Design review of an antibody Fv against a Streptomyces PTS EIIA domain

The target was a PTS EIIA type-2 domain-containing protein from Streptomyces.

Target sequence: MLSGYLTEETVSVRLGAGDKEGAIHEMARLLARSGKVADVDELVATALRREEQGTTGLGEEIAIPHAKTDAVTAPVVGFARSAEGIEWGSLDGTRAKLVFMIAVPEAAAGDEHLRILALLSRKLMDTGFRERLTAAADESAVLGVLREVG

Starting Fv, numbered sequentially along each chain: VH: QVQLLESGGKLVKPGGSLRLSCAASGFTFSDSYSIWIRQAPGKGLEWISYINNYDGFAIYADSLMGRFTISRDNAKNSLYLQMNSLRTEDTAVYYCARATKKKKKGKVIGYIVDHWGQGTLVTVSS VL: DIVMTQSPLSLPVTPGEPASISCRSSQSSEKPWRQRKREWYLQKPGQSPQLLIYLLSNRASGVPDRFSGSGSGTDFTLKISRVEAEDAGVYYCMQRRMGLLTFGGGTKVEIK

Computed backbone of the complex, before any changes:
Amino acid sequence: MLSGYLTEETVSVRLGAGDKEGAIHEMARLLARSGKVADVDELVATALRREEQGTTGLGEEIAIPHAKTDAVTAPVVGFARSAEGIEWGSLDGTRAKLVFMIAVPEAAAGDEHLRILALLSRKLMDTGFRERLTAAADESAVLGVLREVG
Amino acid sequence: QVQLLESGGKLVKPGGSLRLSCAASGFTFSDSYSIWIRQAPGKGLEWISYINNYDGFAIYADSLMGRFTISRDNAKNSLYLQMNSLRTEDTAVYYCARATKKKKKGKVIGYIVDHWGQGTLVTVSS
Amino acid sequence: DIVMTQSPLSLPVTPGEPASISCRSSQSSEKPWRQRKREWYLQKPGQSPQLLIYLLSNRASGVPDRFSGSGSGTDFTLKISRVEAEDAGVYYCMQRRMGLLTFGGGTKVEIK
């Protein structure tokens, strides 16, 4: 269930970063508001190493940077929205306007981060869901939309 | 040249399990995404699943309801499809395919399914 | 879910004549980048599918220039300016979304 991984504190309607690396930093700081991030710098480093192996830009204006690292003490998800979009190197050439970050501890059972990623990816195929995320007026409204997942 | 060779297709009974393999050669397997597609006898093409080339992220067609699992081993240049709880409607030729990035002036403009294997026949019958 | 409707289902043609195959997506075409993620494939008798056209209108390597693709909105078309005997087979349109592939039902081109 996606809603168990997010709170209003890990959601932002305005991602201020102008590039991918800045966005990953900003997303990691957003996740840290949960109290579940023991080491923000290591979370960022792990997410950037993953990004160097291949883009986490899904296309259709969506990116989902992710990391499996003991820099977090429990699974946590964040969301932020960028009006201008951020170049993510996505395979379809679109810029990322809806950005999620997924972080799970190394001890997480099986491939928990991949299961969360799959859940998000399938729900994001729903155009109505994406439109409601885009149109939500504030973080509380965004969280309300995200709680409909699962 | 680019080659994708499926194997493991055979006759199985309903409720059975089967693992298909796809051997890749003639290209850098770890630079491409991998896909399974099937074609029931006399029918059209149906996408099954894709898997990325880095951390094993995969998505599946809704109709498969968690019965199929895609995986890959880049060191062995191999793609796999584990099929469980097989039904008669799973009877088909199963193709593996690759998707590669297309670039224009150094910018990725898309990724395209550009090569298919020969297929392997799976028959699910009593 | 997206449905791809292909027409015609069967297309008998005389060698040397033009052919046209249409495909319609059930999805609204509100985003230009979604409209471009459209491919055409040919499956010749006894063979696996082969790529003909990618990203709506680009010919794949080795595909003769008698093949062309076009389209806008929900509709896209494959044209063959002069059909040759080796063009026989089943043609499939396809639309991609973030790794999901949706195929049309196919058009069987038969040489008379």

All structures and all gains, losses and ties described here were computed, not measured.

The first candidate combined VH Y54D and G110R. Tyr54 had rested against target Gln53 and Gly54, and Gly110 had shared a backbone hydrogen bond with target Leu91. The pair was predicted to impair binding severely. No reliable complex emerged, so neither swap could be singled out.

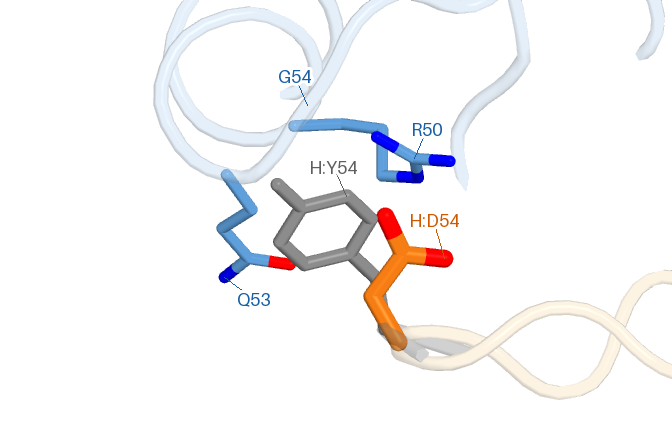
VH Y54D near target Arg50, Gln53 and Gly54, with the old side chain gray, the new one orange and target residues blue. These views use one predicted model apiece and draw its polar contacts as dashes; the text follows the consensus of the predictions, so the two can differ.

VH Y54E and F57K replaced the same tyrosine and a phenylalanine lying against target Leu117 and Ala118. This candidate was far less likely to bind, by the model, and its placement was also uncertain. Exchanging two aromatic rings for charges probably removed useful packing.

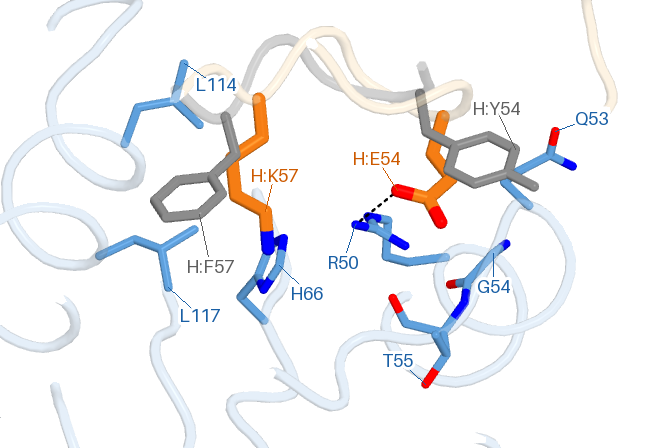
VH Y54E and F57K near target Arg50, Gln53, Leu114 and Leu117.

Next came VL R97H and G99L in CDR-L3. Arg97 had formed a salt bridge with target Glu60 and a hydrogen bond to the Met125 backbone, while sitting near the positive Arg130. Gly99 had no lasting contact. The candidate was predicted to bind much more tightly and became the parent. His97 only grazed Glu60, and Leu99 found no stable partner. Relief of repulsion from Arg130 may have helped, as may a stiffer loop.

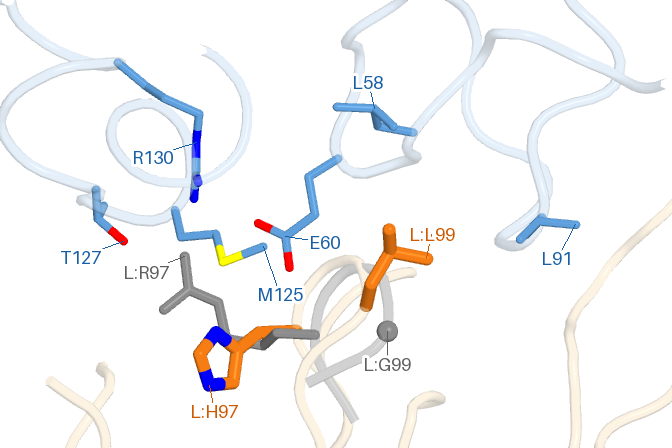
VL R97H and G99L near target Leu58, Glu60, Met125 and Arg130.

VH Y33F, I109T, G110P and Y111H all changed residues around target Leu91. Tyr33 and Tyr111 had leaned on it, Ile109 had brushed it, and Gly110 and Tyr111 had bonded to its backbone. Together the swaps were predicted to weaken binding greatly. Both backbone bonds disappeared, and little contact remained at these positions. Proline lacks an amide hydrogen and restricts the backbone, so it may have disrupted the pairing.

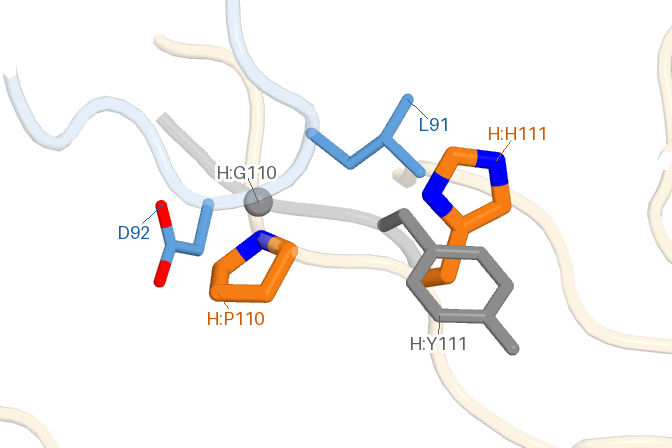
VH G110P and Y111H beside target Leu91 and Asp92.

VH Y111L and VL L100V altered the tyrosine on target Leu91 and a leucine touching target Met125. This candidate outperformed the parent in silico and replaced it. Both new residues kept the old contacts, while backbone bonds appeared between VH Val108 and target Gly93, and from the VL Arg96 residue to the target's main chain at Leu91. Smaller side chains may have let the loops settle closer.

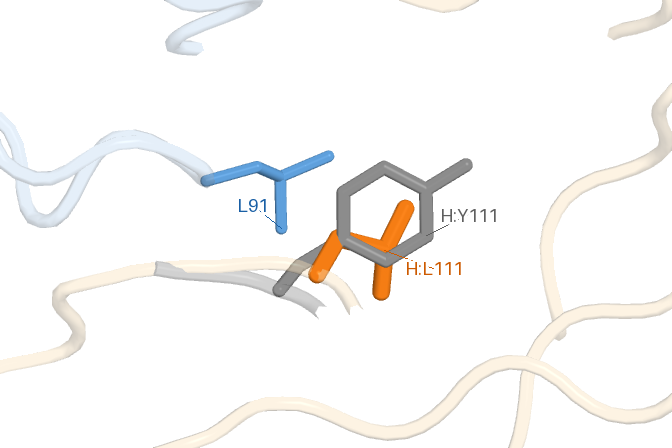
VH Y111L beside target Leu91.

VH Y50E and VL R96G removed a tyrosine that skimmed target Leu91 and the arginine now bonded to its backbone. The predicted result was much weaker binding. Neither replacement held a contact. Losing the arginine's bond, loosening CDR-L3 and putting an acid near a hydrophobic residue could each have contributed.

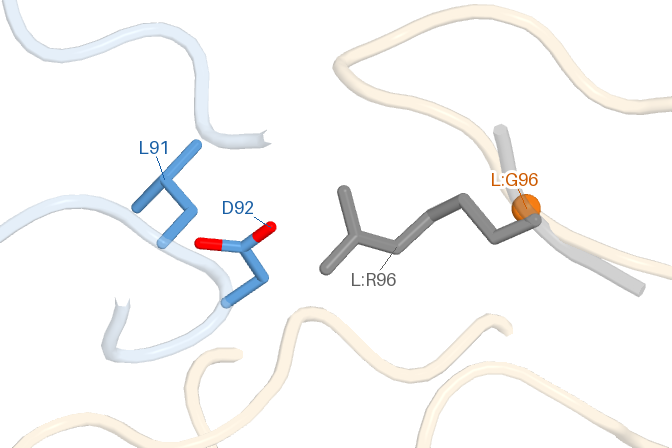
VL R96G near target Leu91 and Asp92.

VH G110E was paired with VL W33R. The glycine had bonded to target Leu91, and the tryptophan had covered target Glu60, Glu61 and Thr94. The pair underperformed badly in silico. Glu110 kept the backbone bond and Arg33 gained a salt bridge to Glu60, but packing on Glu61 and the VL Arg96 bond were lost. The added charge pairing apparently could not offset losing the broad ring or the flexible glycine.

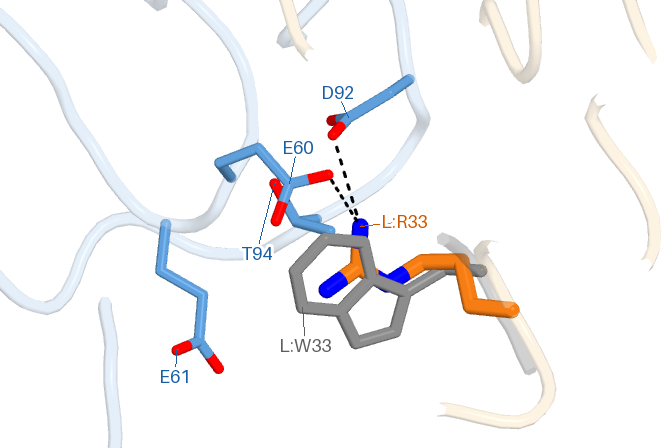
VL W33R near target Glu60, Glu61, Asp92 and Thr94.

VL R34K and L99F changed an arginine salt-bridged to target Glu60, near Arg130, and a leucine now lightly touching target Leu58 and Leu91. Predicted binding was essentially unchanged, and the parent stayed. Lys34 preserved the salt bridge and Phe99 settled against Leu58, perhaps balancing losses that included the VL Arg96 bond.

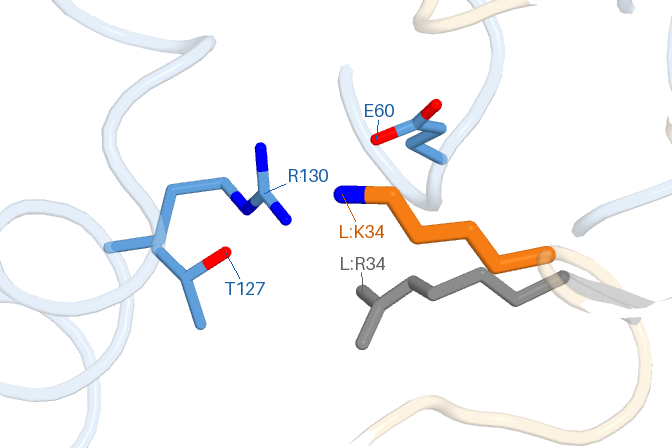
VL R34K near target Glu60, Thr127 and Arg130.

VH F57Y and G110P revisited the ring on target Leu117 and Ala118 and the glycine bonded to target Leu91. The candidate was far less likely to bind, by the model, and had no dependable binding geometry. Proline was again a plausible cause, though the tyrosine's added hydroxyl could not be excluded.

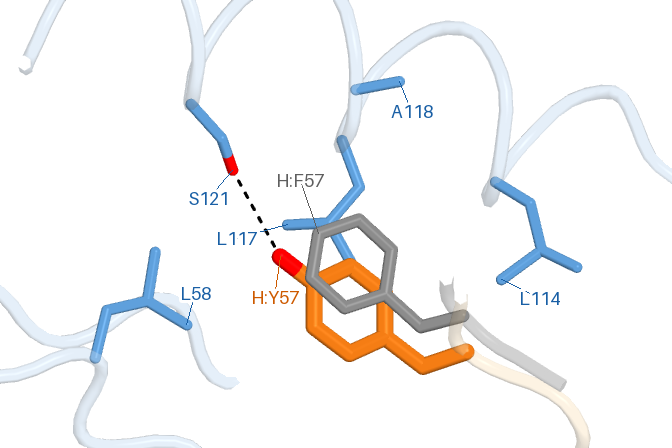
VH F57Y near target Leu114, Leu117, Ala118 and Ser121.

VH F57M replaced that ring, while VL V100Y enlarged the side chain on target Met125. The candidate roughly tied with the parent in silico and was not kept. Met57 lay against target Leu114 and Leu117, and Tyr100 still met Met125. Both sites seemed to accept another sizeable side chain capable of hydrophobic packing.

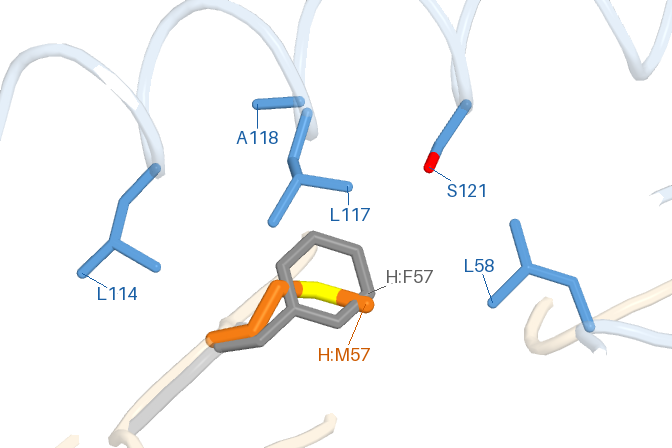
VH F57M near target Leu114, Leu117 and Ala118.

VH Y33R, Y54K, F57I and V108T came together. Tyr33 and Val108 had touched target Leu91, Tyr54 had spanned target Arg50, Gln53 and Gly54, and Phe57 had covered target Leu117 and Ala118. The set was predicted to impair binding sharply. Thr108 kept the valine's contacts, but Arg33 made only glancing ones, Lys54 retained just Gln53, and Ile57 just Leu117. Reduced packing and a positive charge near Arg50 were likely costs.

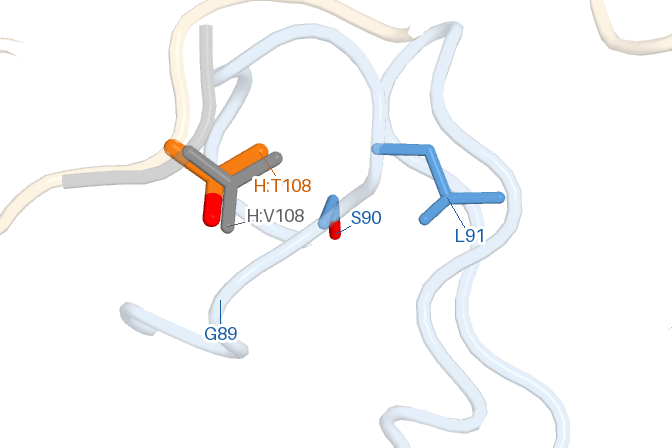
VH V108T beside target Gly89, Ser90 and Leu91.

Another candidate joined VH S32H and L111Y with VL R96F and H97S. Ser32 had no regular partner, Leu111 and Arg96 had bonded to the target Leu91 backbone, and His97 had come to rest on target Glu60 and Met125. It was predicted to bind far more weakly. Ser97 hydrogen-bonded to Glu60, but both bonds to Leu91 vanished, as did those from VH Lys107 and Val108 to target Gly93. The hold on this target loop appeared to have loosened.

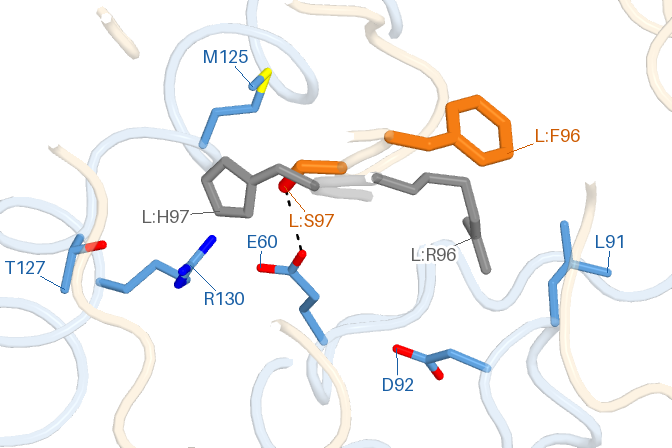
VL H97S and R96F near target Glu60, Leu91, Asp92 and Met125.

VH F57V and VL R34Q replaced the ring on target Leu117 and Ala118 and the arginine paired with target Glu60. The swaps were predicted to weaken binding. Val57 reached Leu114 and Leu117, as methionine had, but Gln34 scarcely met Glu60, and VL His97 lost its packing. The missing salt bridge was a reasonable suspect, alongside valine's smaller size.

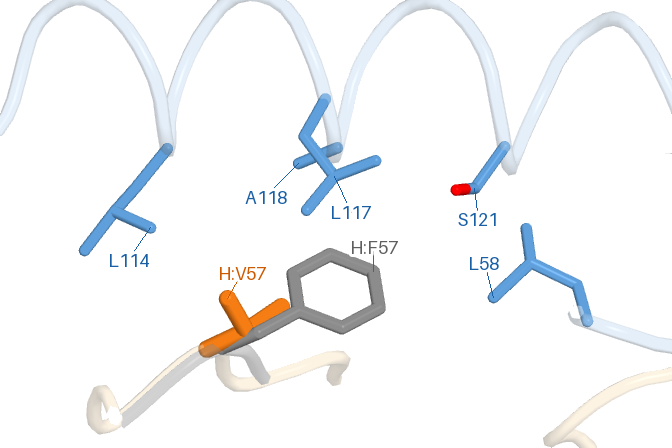
VH F57V near target Leu114, Leu117 and Ala118.

VH Y33E, D55E and I112V were combined with VL K37Q. Tyr33 had touched target Leu91, Asp55 had bonded to target Arg50 and His66, Ile112 had no consistent contact, and Lys37 had formed salt bridges with target Glu60 and Asp92. The candidate was predicted to improve binding and became the parent. Glu55 kept both bonds and added packing against target Arg50, His66 and Leu114. Glu33 and Val112 made no steady contact, and Gln37 touched Asp92 without a salt bridge. Glutamate's extra reach at VH 55 was a plausible source of the gain, though it was never tested alone.

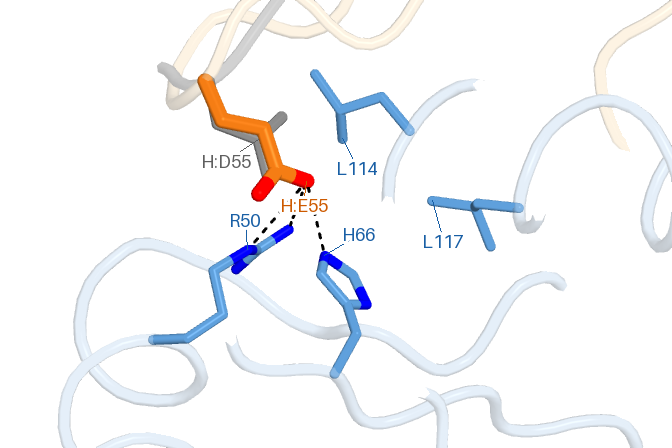
VH D55E near target Arg50, His66 and Leu114.

VH F57N, K101R and I109V were tried with VL R34L. Phe57 had covered target Leu117 and Ala118, Lys101 had leaned on target Leu91, Ile109 had skirted the same loop, and Arg34 had paired with target Glu60. The candidate underperformed by a wide margin in silico. Arg101 and Val109 preserved their contacts, but Asn57 touched only Leu117 and Leu34 could form no salt bridge. VL His97 also lost hydrogen bonds it had acquired to target Met125 and Arg130. A polar group on the hydrophobic helix and the lost charge pairing probably both hurt.

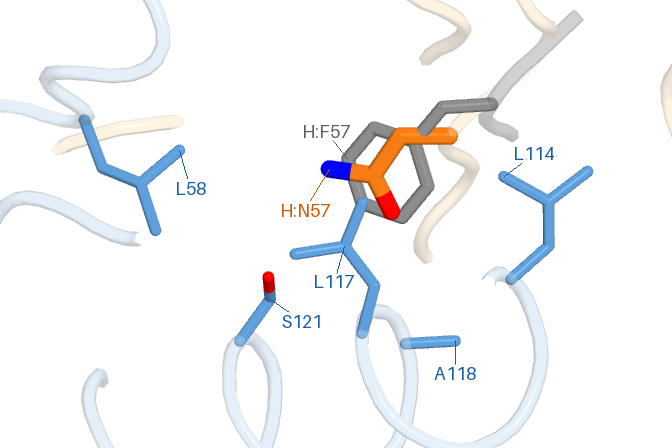
VH F57N near target Leu114, Leu117 and Ala118.

The best design carried VH Y33E, D55E, Y111L and I112V with VL K37Q, R97H, G99L and L100V. It was predicted to bind much more tightly than the starting Fv, with a confidently modelled interface.

Final sequence: VH: QVQLLESGGKLVKPGGSLRLSCAASGFTFSDSESIWIRQAPGKGLEWISYINNYEGFAIYADSLMGRFTISRDNAKNSLYLQMNSLRTEDTAVYYCARATKKKKKGKVIGLVVDHWGQGTLVTVSS VL: DIVMTQSPLSLPVTPGEPASISCRSSQSSEKPWRQRQREWYLQKPGQSPQLLIYLLSNRASGVPDRFSGSGSGTDFTLKISRVEAEDAGVYYCMQRHMLVLTFGGGTKVEIK

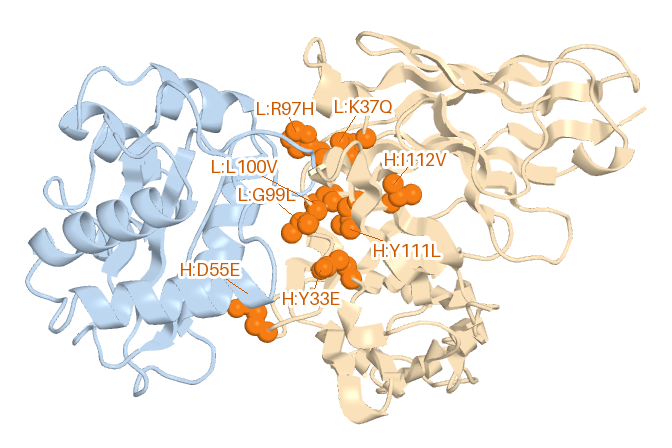
The final complex, with the target pale blue, the binder pale orange and side chains changed from the start as orange spheres.

Every candidate changed several residues, so single-position preferences remained inferences. The predictions favored gripping the target's Leu91 to Gly93 loop through backbone bonds from VH Val108, Gly110 and Leu111, supported by VL Arg96. Every candidate that replaced Gly110 fared much worse. On the target's helices, they favored an aromatic at VH 54 against Gln53, glutamate at VH 55 reaching Arg50 and nearby His66, and phenylalanine or methionine at VH 57 against Leu117.

Around target Glu60 and Met125, the predictions favored tryptophan at VL 33, arginine or lysine at VL 34, histidine at VL 97, and hydrophobic packing from VL 98 and 100. They argued against proline at VH 110, charge at VH 54, small or polar residues at VH 57, and a neutral VL 34. Extra salt bridges were no guide by themselves, since the best design had given up those of VL Arg97 and Lys37.